Student: The target is a DUF4937 domain-containing protein from Bacillaceae.

Target sequence: MLMKWIKCQVNEENKRSFSKAQERWRELRHCAGFMGQIGGWNRNEPYEAGILSVWKDLHSYQSFMQHQHDEIFGKSDQGSTYTNISVDIYGKIFNIGTKTLRNFFARENYFEWLTVLLKMINKPDLSRFKGTYGTKG

Starting minibinder: MSKYLFWINIPIKYGKDKIYYVDIDIEYDDKTKTAKILKLDVESDDDDEALHQEFERKLKKHVNKVINEQ

Modelled complex:
């Protein structure tokens, strides 16, 4: 399992354009090995958007980056909406363990992973991941 | 300054070989600590309308329960 953390710095005048550009990334749902994503605004940094996306494995992610990413990115016009972007990639989740998240996707309860993503909205959980796993600095 | 947009894009396996492609936009109000669904789209590869409507009904109920659960 691979997790991709994206942080974008977006000026106030570009927030609407940035959000509209994110609509193109719905095409990710058709990419082999894509497992889901959640995006939102950092409550402690009002010009920062955070996006967490989850992939089955490194191979699926690399195939997406080689074959699909640049087309979606180009069509989205996203590059003009942010002043800075940072991307961090993690192979495992330390707080839950690697088997726990894989078991969510293998279980009969098809809403378990969606429930995990939804609960991030009610808590500052995006900032928790930023503080624990992000780049120093 | 109190309202924040969140968005979710997720493929959900439902039933034996069904995949539903789900897009959800949620508005969170930090003053009231409440959230609401702004948009919920469900797309599938086939046209079993009865099953699609049942999945969408269950999905919407589940999303509302979780975002309003405290």
């Amino acid at each position: 399992m691979l997790m991709k953390w994206i942080k974008c710095q977006v000026n106030e005048e570009n927030k609407r354009s940035f959000s509209k550009a994110q609509e193109r990334w719905r095409e990710l749902r058709h990419c082999a090995g894509f497992m889901g994503q959640i995006g939102g605004w950092n409550r402690n940094e009002p010009y920062e958007a955070g996006i967490l996306s989850v992939w089955k494995d490194l191979h699926s992610y690399q195939s997406f980056m080689q074959h699909q990413h640049d087309e979606i990115f180009g069509k989205s016009d996203q590059g003009s909406t942010y002043t800075n972007i940072s991307v961090d990639i993690y192979g495992k989740i330390f707080n839950i363990g690697t088997k726990t998240l894989r078991n969510f996707f293998a279980r009969e309860n098809y809403f378990e992973w969606l429930t995990v993503l939804l609960k991030m909205i009610n808590k500052p959980d995006l900032s928790r991941f930023k503080g624990t796993y992000g780049t120093k600095g | 300054m109190s309202k924040y947009l969140f968005w979710i894009n997720i493929p959900i396996k439902y039933g034996k070989d069904k995949i539903y492609y789900v897009d959800i936009d949620i508005e969170y109000d930090d003053k009231t600590k409440t959230a609401k669904i702004l948009k919920l789209d469900v797309e599938s590869d086939d046209d079993d309308e009865a099953l699609h409507q049942e999945f969408e009904r269950k999905l919407k109920k589940h999303v509302n329960k979780v975002i309003n659960e405290q």

Tutor: All structures and binding outcomes here are computed, not measured.

Student: The binder's helix residue V63 rests against target L118. Does V63->K do anything to binding?

Tutor: Yes, predicted binding is far weaker, so the starting design remains the parent, the one we build on. No reliable pose emerges, probably because a charged lysine suits this hydrophobic spot poorly.

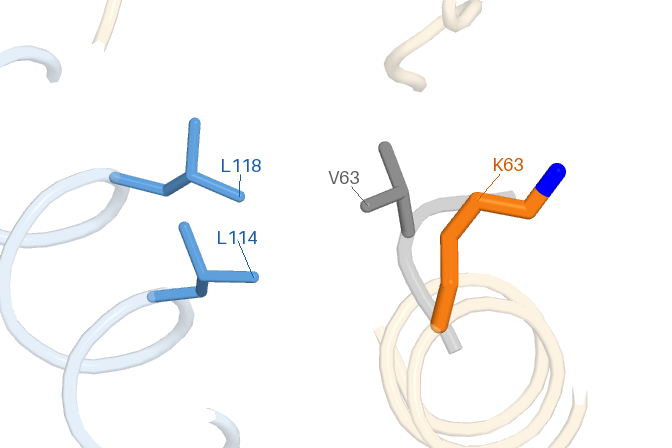
V63->K near target L114 and L118, with the old side chain gray, the new one orange and target residues blue. Only one of the repeated predictions is pictured each time, with dashes for its possible hydrogen bonds; the discussion ignores those that don't recur across predictions.

Student: Binder Y14 has no steady partner, while E43 forms a salt bridge with target R29. Should I prioritize Y14->M with E43->G?

Tutor: There's no particular reason to; predicted binding is about the same, and the parent stays. M14 reaches target L126 and F129, but glycine gives up the salt bridge, and some packing elsewhere goes. Gains and losses may cancel.

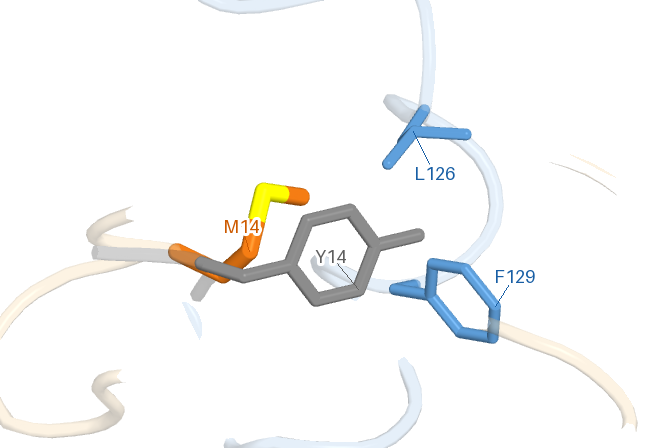
Y14->M beside target L126 and F129, with the old binder laid onto the new pose.

Student: V66, on the binder's helix, touches target T115 and L118. Is V66->D expected to enhance or reduce affinity?

Tutor: It's expected to do neither, so we keep valine. Aspartate makes no lasting contact, suggesting that the packing here is dispensable.

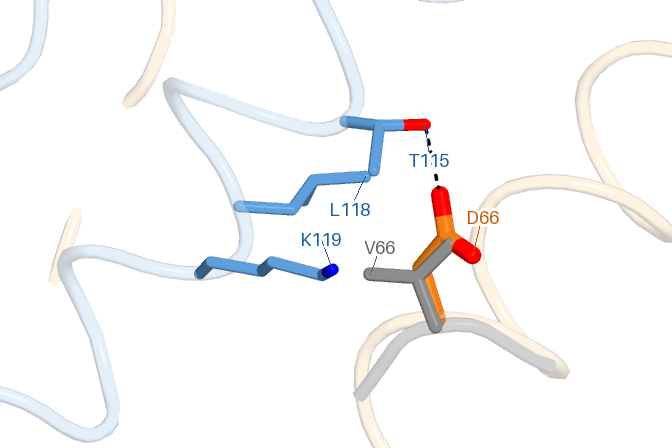
V66->D near target T115, L118 and K119.

Student: I8, on the binder's first strand, nestles among target I38, L114, L117 and L118. Y21, on the second, meets target R29 and H30. Does I8->Y with Y21->E affect binding?

Tutor: Yes, it greatly weakens predicted binding, and the binder can't be placed with confidence. Tyrosine may overfill the hydrophobic pocket, or glutamate may replace the ring poorly; this design can't separate the two.

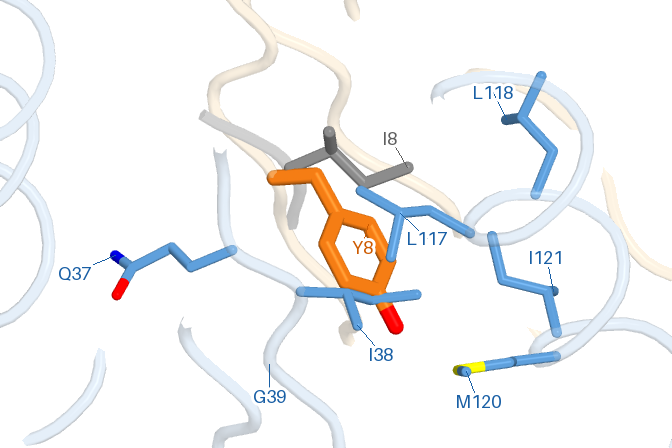
I8->Y laid onto the parent's pose, near target I38, L117, L118 and I121.

Student: Back to binder V63, against target L118. Should I prioritize V63->N?

Tutor: No, predicted binding falls sharply, again without a trustworthy pose. Asparagine is uncharged and smaller than lysine, so the shared problem is probably polarity where hydrophobic packing is needed.

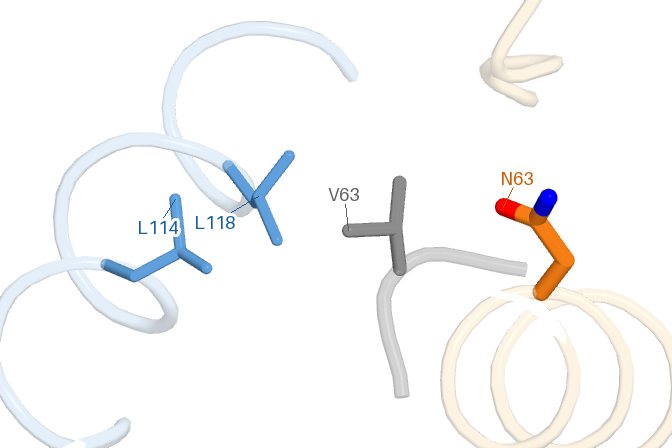
V63->N laid onto the parent's pose, beside target L114 and L118.

Student: Binder Y28 lies against target R43 and I121, while the binder's loop residue E69 has no regular contact. Is Y28->Q with E69->T expected to enhance or reduce affinity?

Tutor: It's expected to enhance it, and this design becomes the parent. Q28 hydrogen-bonds to target R43 and N122 while still touching I121, and binder Y14 now meets target Y110. T69 stays unengaged. The hydrogen bonds may help, but neither change can take the credit alone.

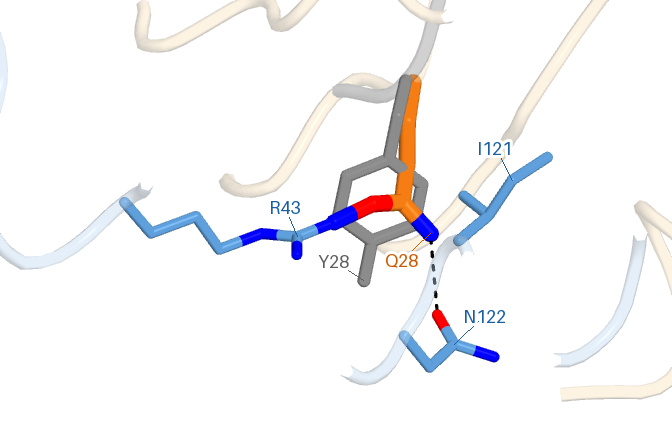
Y28->Q among target R43, I121 and N122.

Student: Binder F6 sits against target G40 and I121. Does F6->Y do anything at all?

Tutor: Not really, it's predicted to be neutral, so F6 stays. Tyrosine keeps those contacts and hydrogen-bonds to target R43 and the backbone of I121. Those bonds may only repay the cost of taking the hydroxyl out of water.

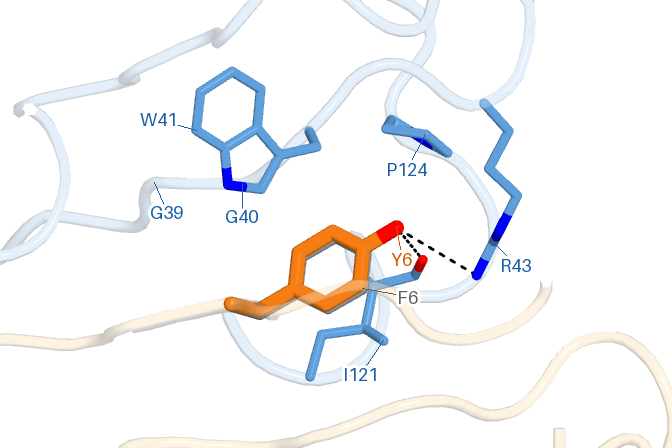
F6->Y near target G40, R43 and I121.

Student: K58, on the binder's helix, leans on target F111. Should I prioritize K58->Y?

Tutor: No, predicted binding drops steeply. With no dependable pose, the contacts can't say why. Perhaps a rigid ring doesn't fit where flexible lysine does.

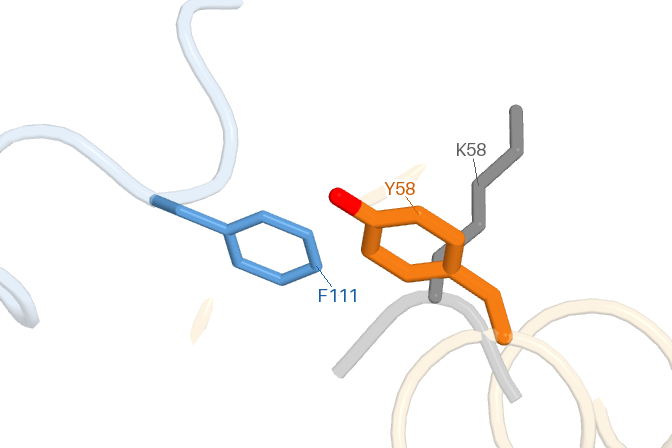
K58->Y laid onto the parent's pose, beside target F111.

Student: Binder W7 fits against target Q22, G39, G40 and I51, pairing its backbone with G39. Binder V66 touches target T115 and L118. Is W7->N with V66->Y expected to enhance or reduce affinity?

Tutor: It's expected to reduce it greatly. N7 keeps only the backbone pairing. Y66 retains valine's contacts, adding target K119 and a backbone hydrogen bond with N122. Losing the large indole is a plausible cause, though both changes are in play.

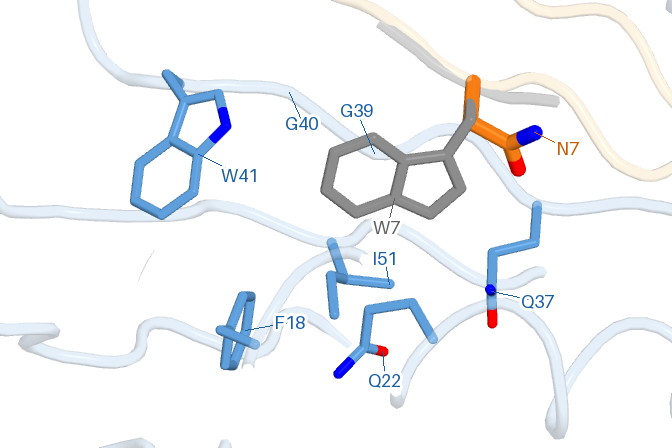
W7->N, from the paired changes, near target Q22, G39, G40 and I51.

Student: Does W7->N alone, at that same patch around target G39 and I51, affect binding?

Tutor: Yes, modelled binding is again far weaker, so W7 stays. The backbone bond survives, but the packing vanishes and binder N9 shifts its contacts. This change is enough for a large loss, probably because asparagine can't cover the surface that the target's glycines leave open.

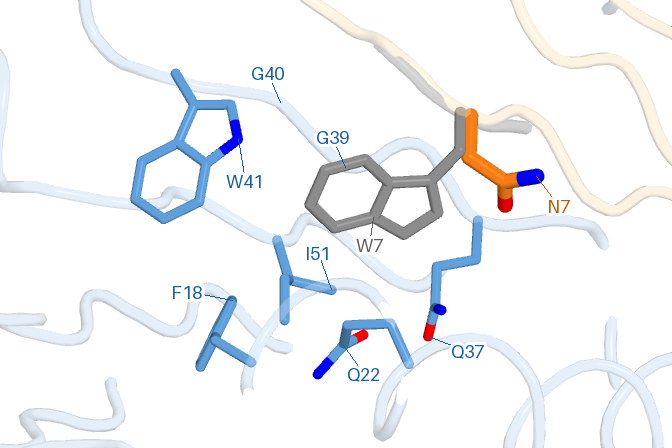
W7->N near target F18, Q22, G39, G40 and I51.

Student: Binder I10 contacts target G36, W113 and L114. Should I prioritize I10->L?

Tutor: Not especially; predicted binding hardly moves, and we keep isoleucine. Leucine holds only L114, and neighboring packing thins, while binder K13 gains a salt bridge to target E108. A similarly sized hydrophobic residue seems adequate.

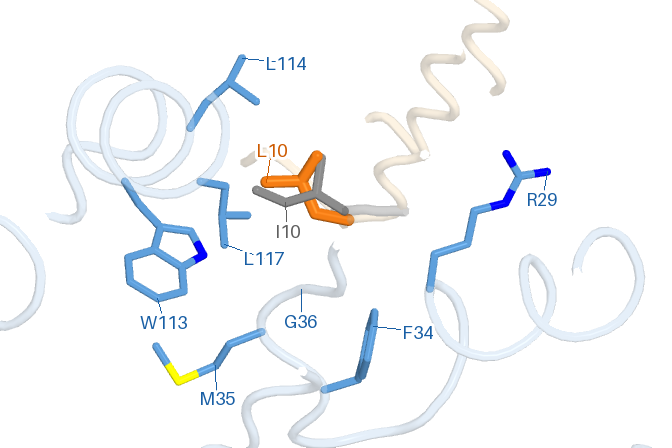
I10->L near target G36, W113 and L114.

Student: Binder N9 pairs backbones with target Q37 and also hydrogen-bonds to it. Is N9->H expected to enhance or reduce affinity?

Tutor: It's expected to enhance it, making this the new parent. H9 keeps the backbone pairing, lies against target W25, R26 and R29, and hydrogen-bonds to the backbone of Q22. The ring's fit against that helix apparently outweighs the losses, including binder D23's salt bridge to target R29.

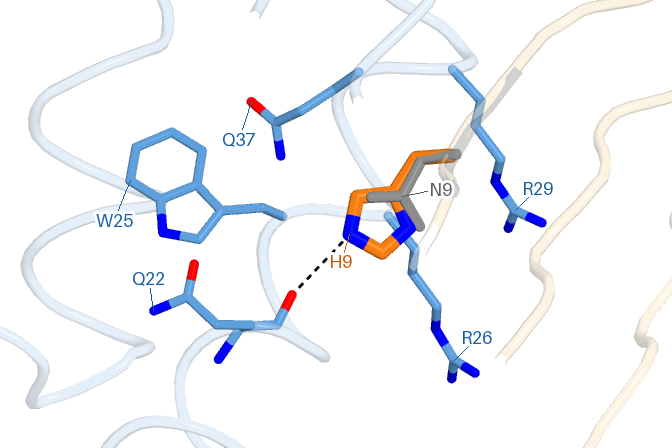
N9->H among target Q22, W25, R26, R29 and Q37.

Student: Returning to binder I10, against target G36, W113 and L114: does I10->A make a difference?

Tutor: Yes, it weakens predicted binding. Alanine only grazes target R29, F34, M35 and G36. Since leucine is tolerated, this position probably needs enough hydrophobic bulk to reach target L114.

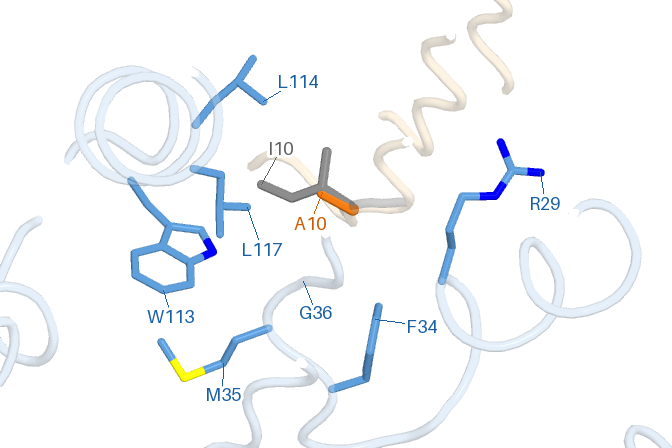
I10->A near target F34, G36, W113 and L114.

Student: Binder Y4 rests on target R43, and binder Q28 hydrogen-bonds to target R43, N122 and the backbone of I121. Should I prioritize Y4->F with Q28->Y?

Tutor: No particular reason to; computed binding is much the same, so the parent stands. F4 still meets R43, while Y28 hydrogen-bonds to R43 and lies against it and I121. Glutamine therefore doesn't look essential, at least alongside F4 and H9.

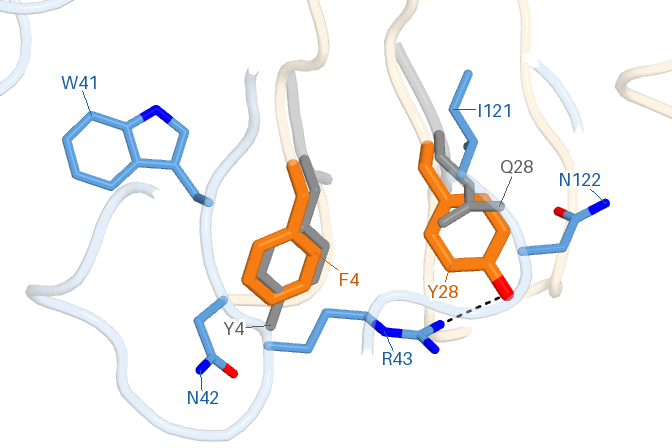
Q28->Y and Y4->F near target R43, I121 and N122.

Student: Binder P11 touches target F34. Is P11->V expected to enhance or reduce affinity?

Tutor: It's expected to reduce it. Valine gains a backbone hydrogen bond with target M35 and touches R29, but leaves F34. Proline's fit or rigidity may be worth more than the added bond.

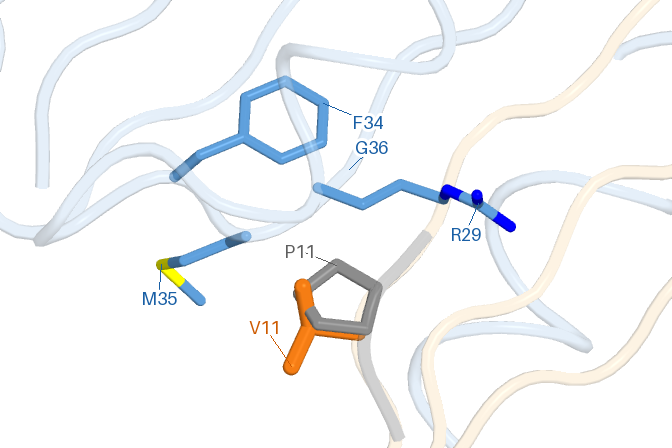
P11->V beside target R29, F34, M35 and G36.

Student: In this parent, binder F6 touches target R43 as well as G40 and I121. Does F6->Y do anything here?

Tutor: Not really, the prediction is neutral again, and we keep F6. Tyrosine hydrogen-bonds to R43 and retains G40 and I121, while binder I67 loses touch with I121. The hydroxyl seems to offer no net benefit.

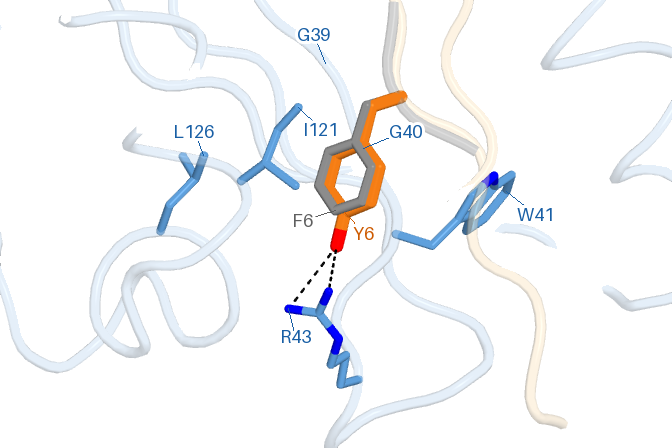
F6->Y near target G40, R43, I121 and L126.

Student: Binder T69 only brushes target N122. Should I prioritize T69->E?

Tutor: There's no need; predicted binding is essentially unchanged, so T69 stays. Glutamate finds no stable partner. Threonine seems to add little here, yet the design restoring Y28 is also neutral, so the source of their earlier joint gain remains unsettled.

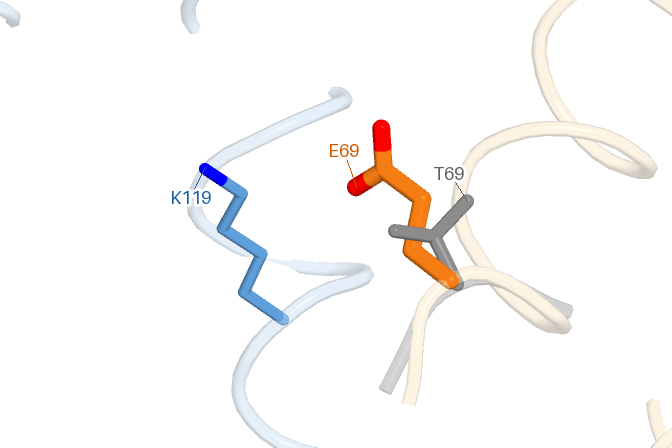
T69->E near target K119.

Student: Binder Y4 meets target R43. Binder H9 lies against target W25, R26 and R29, bonding to the backbones of Q22 and Q37. Is Y4->E with H9->Y expected to enhance or reduce affinity?

Tutor: It's expected to reduce it, so neither is kept. E4 adds a salt bridge to R43, and Y9 preserves histidine's contacts while also leaning on Q22. Binder F6 loses R43, but the contacts don't clearly explain the drop, and either change could be responsible.

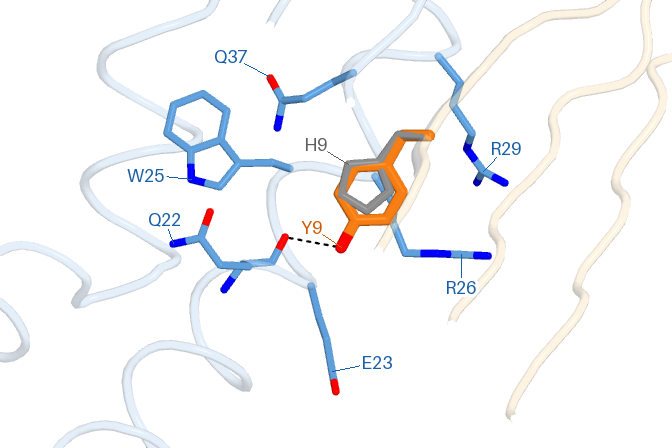
H9->Y among target Q22, W25, R26, R29 and Q37.

Student: Which design ranks best overall?

Tutor: The one carrying N9->H, Y28->Q and E69->T. It's predicted to bind far better than the start, with a confidently modelled interface.

Its sequence: MSKYLFWIHIPIKYGKDKIYYVDIDIEQDDKTKTAKILKLDVESDDDDEALHQEFERKLKKHVNKVINTQ

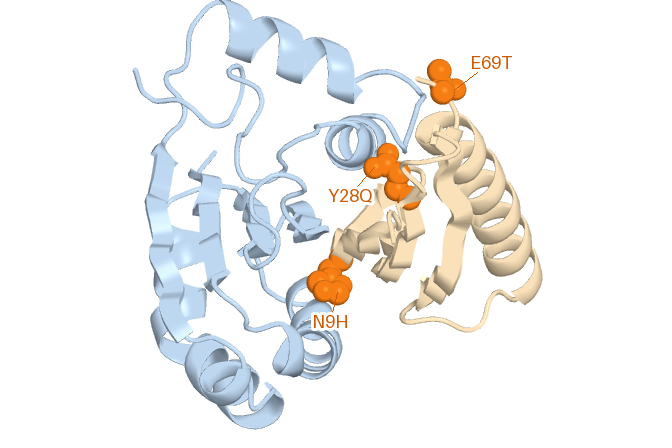
The whole final complex, with the target pale blue, the binder pale orange and side chains that differ from the start as orange spheres.

Student: So what does this target want from a binder?

Tutor: The predictions favor a strand that pairs its backbone with target Q37 and G39 and fills the surface on either side. That means a large aromatic at binder position 7, histidine at 9 against the target's W25 helix, isoleucine or leucine at 10, and proline at 11. Isoleucine at 8 appears to suit the pocket by target L114 and L118, though that evidence comes from paired changes.

On the binder's helix, they favor hydrophobic V63 against target L118, and lysine over tyrosine at 58. Binder position 6 accepts phenylalanine or tyrosine, and 28, 66 and 69 show some latitude. They argue against polar residues at 63, small side chains at 7 or 10, and assuming that an extra hydrogen bond or salt bridge will improve a design.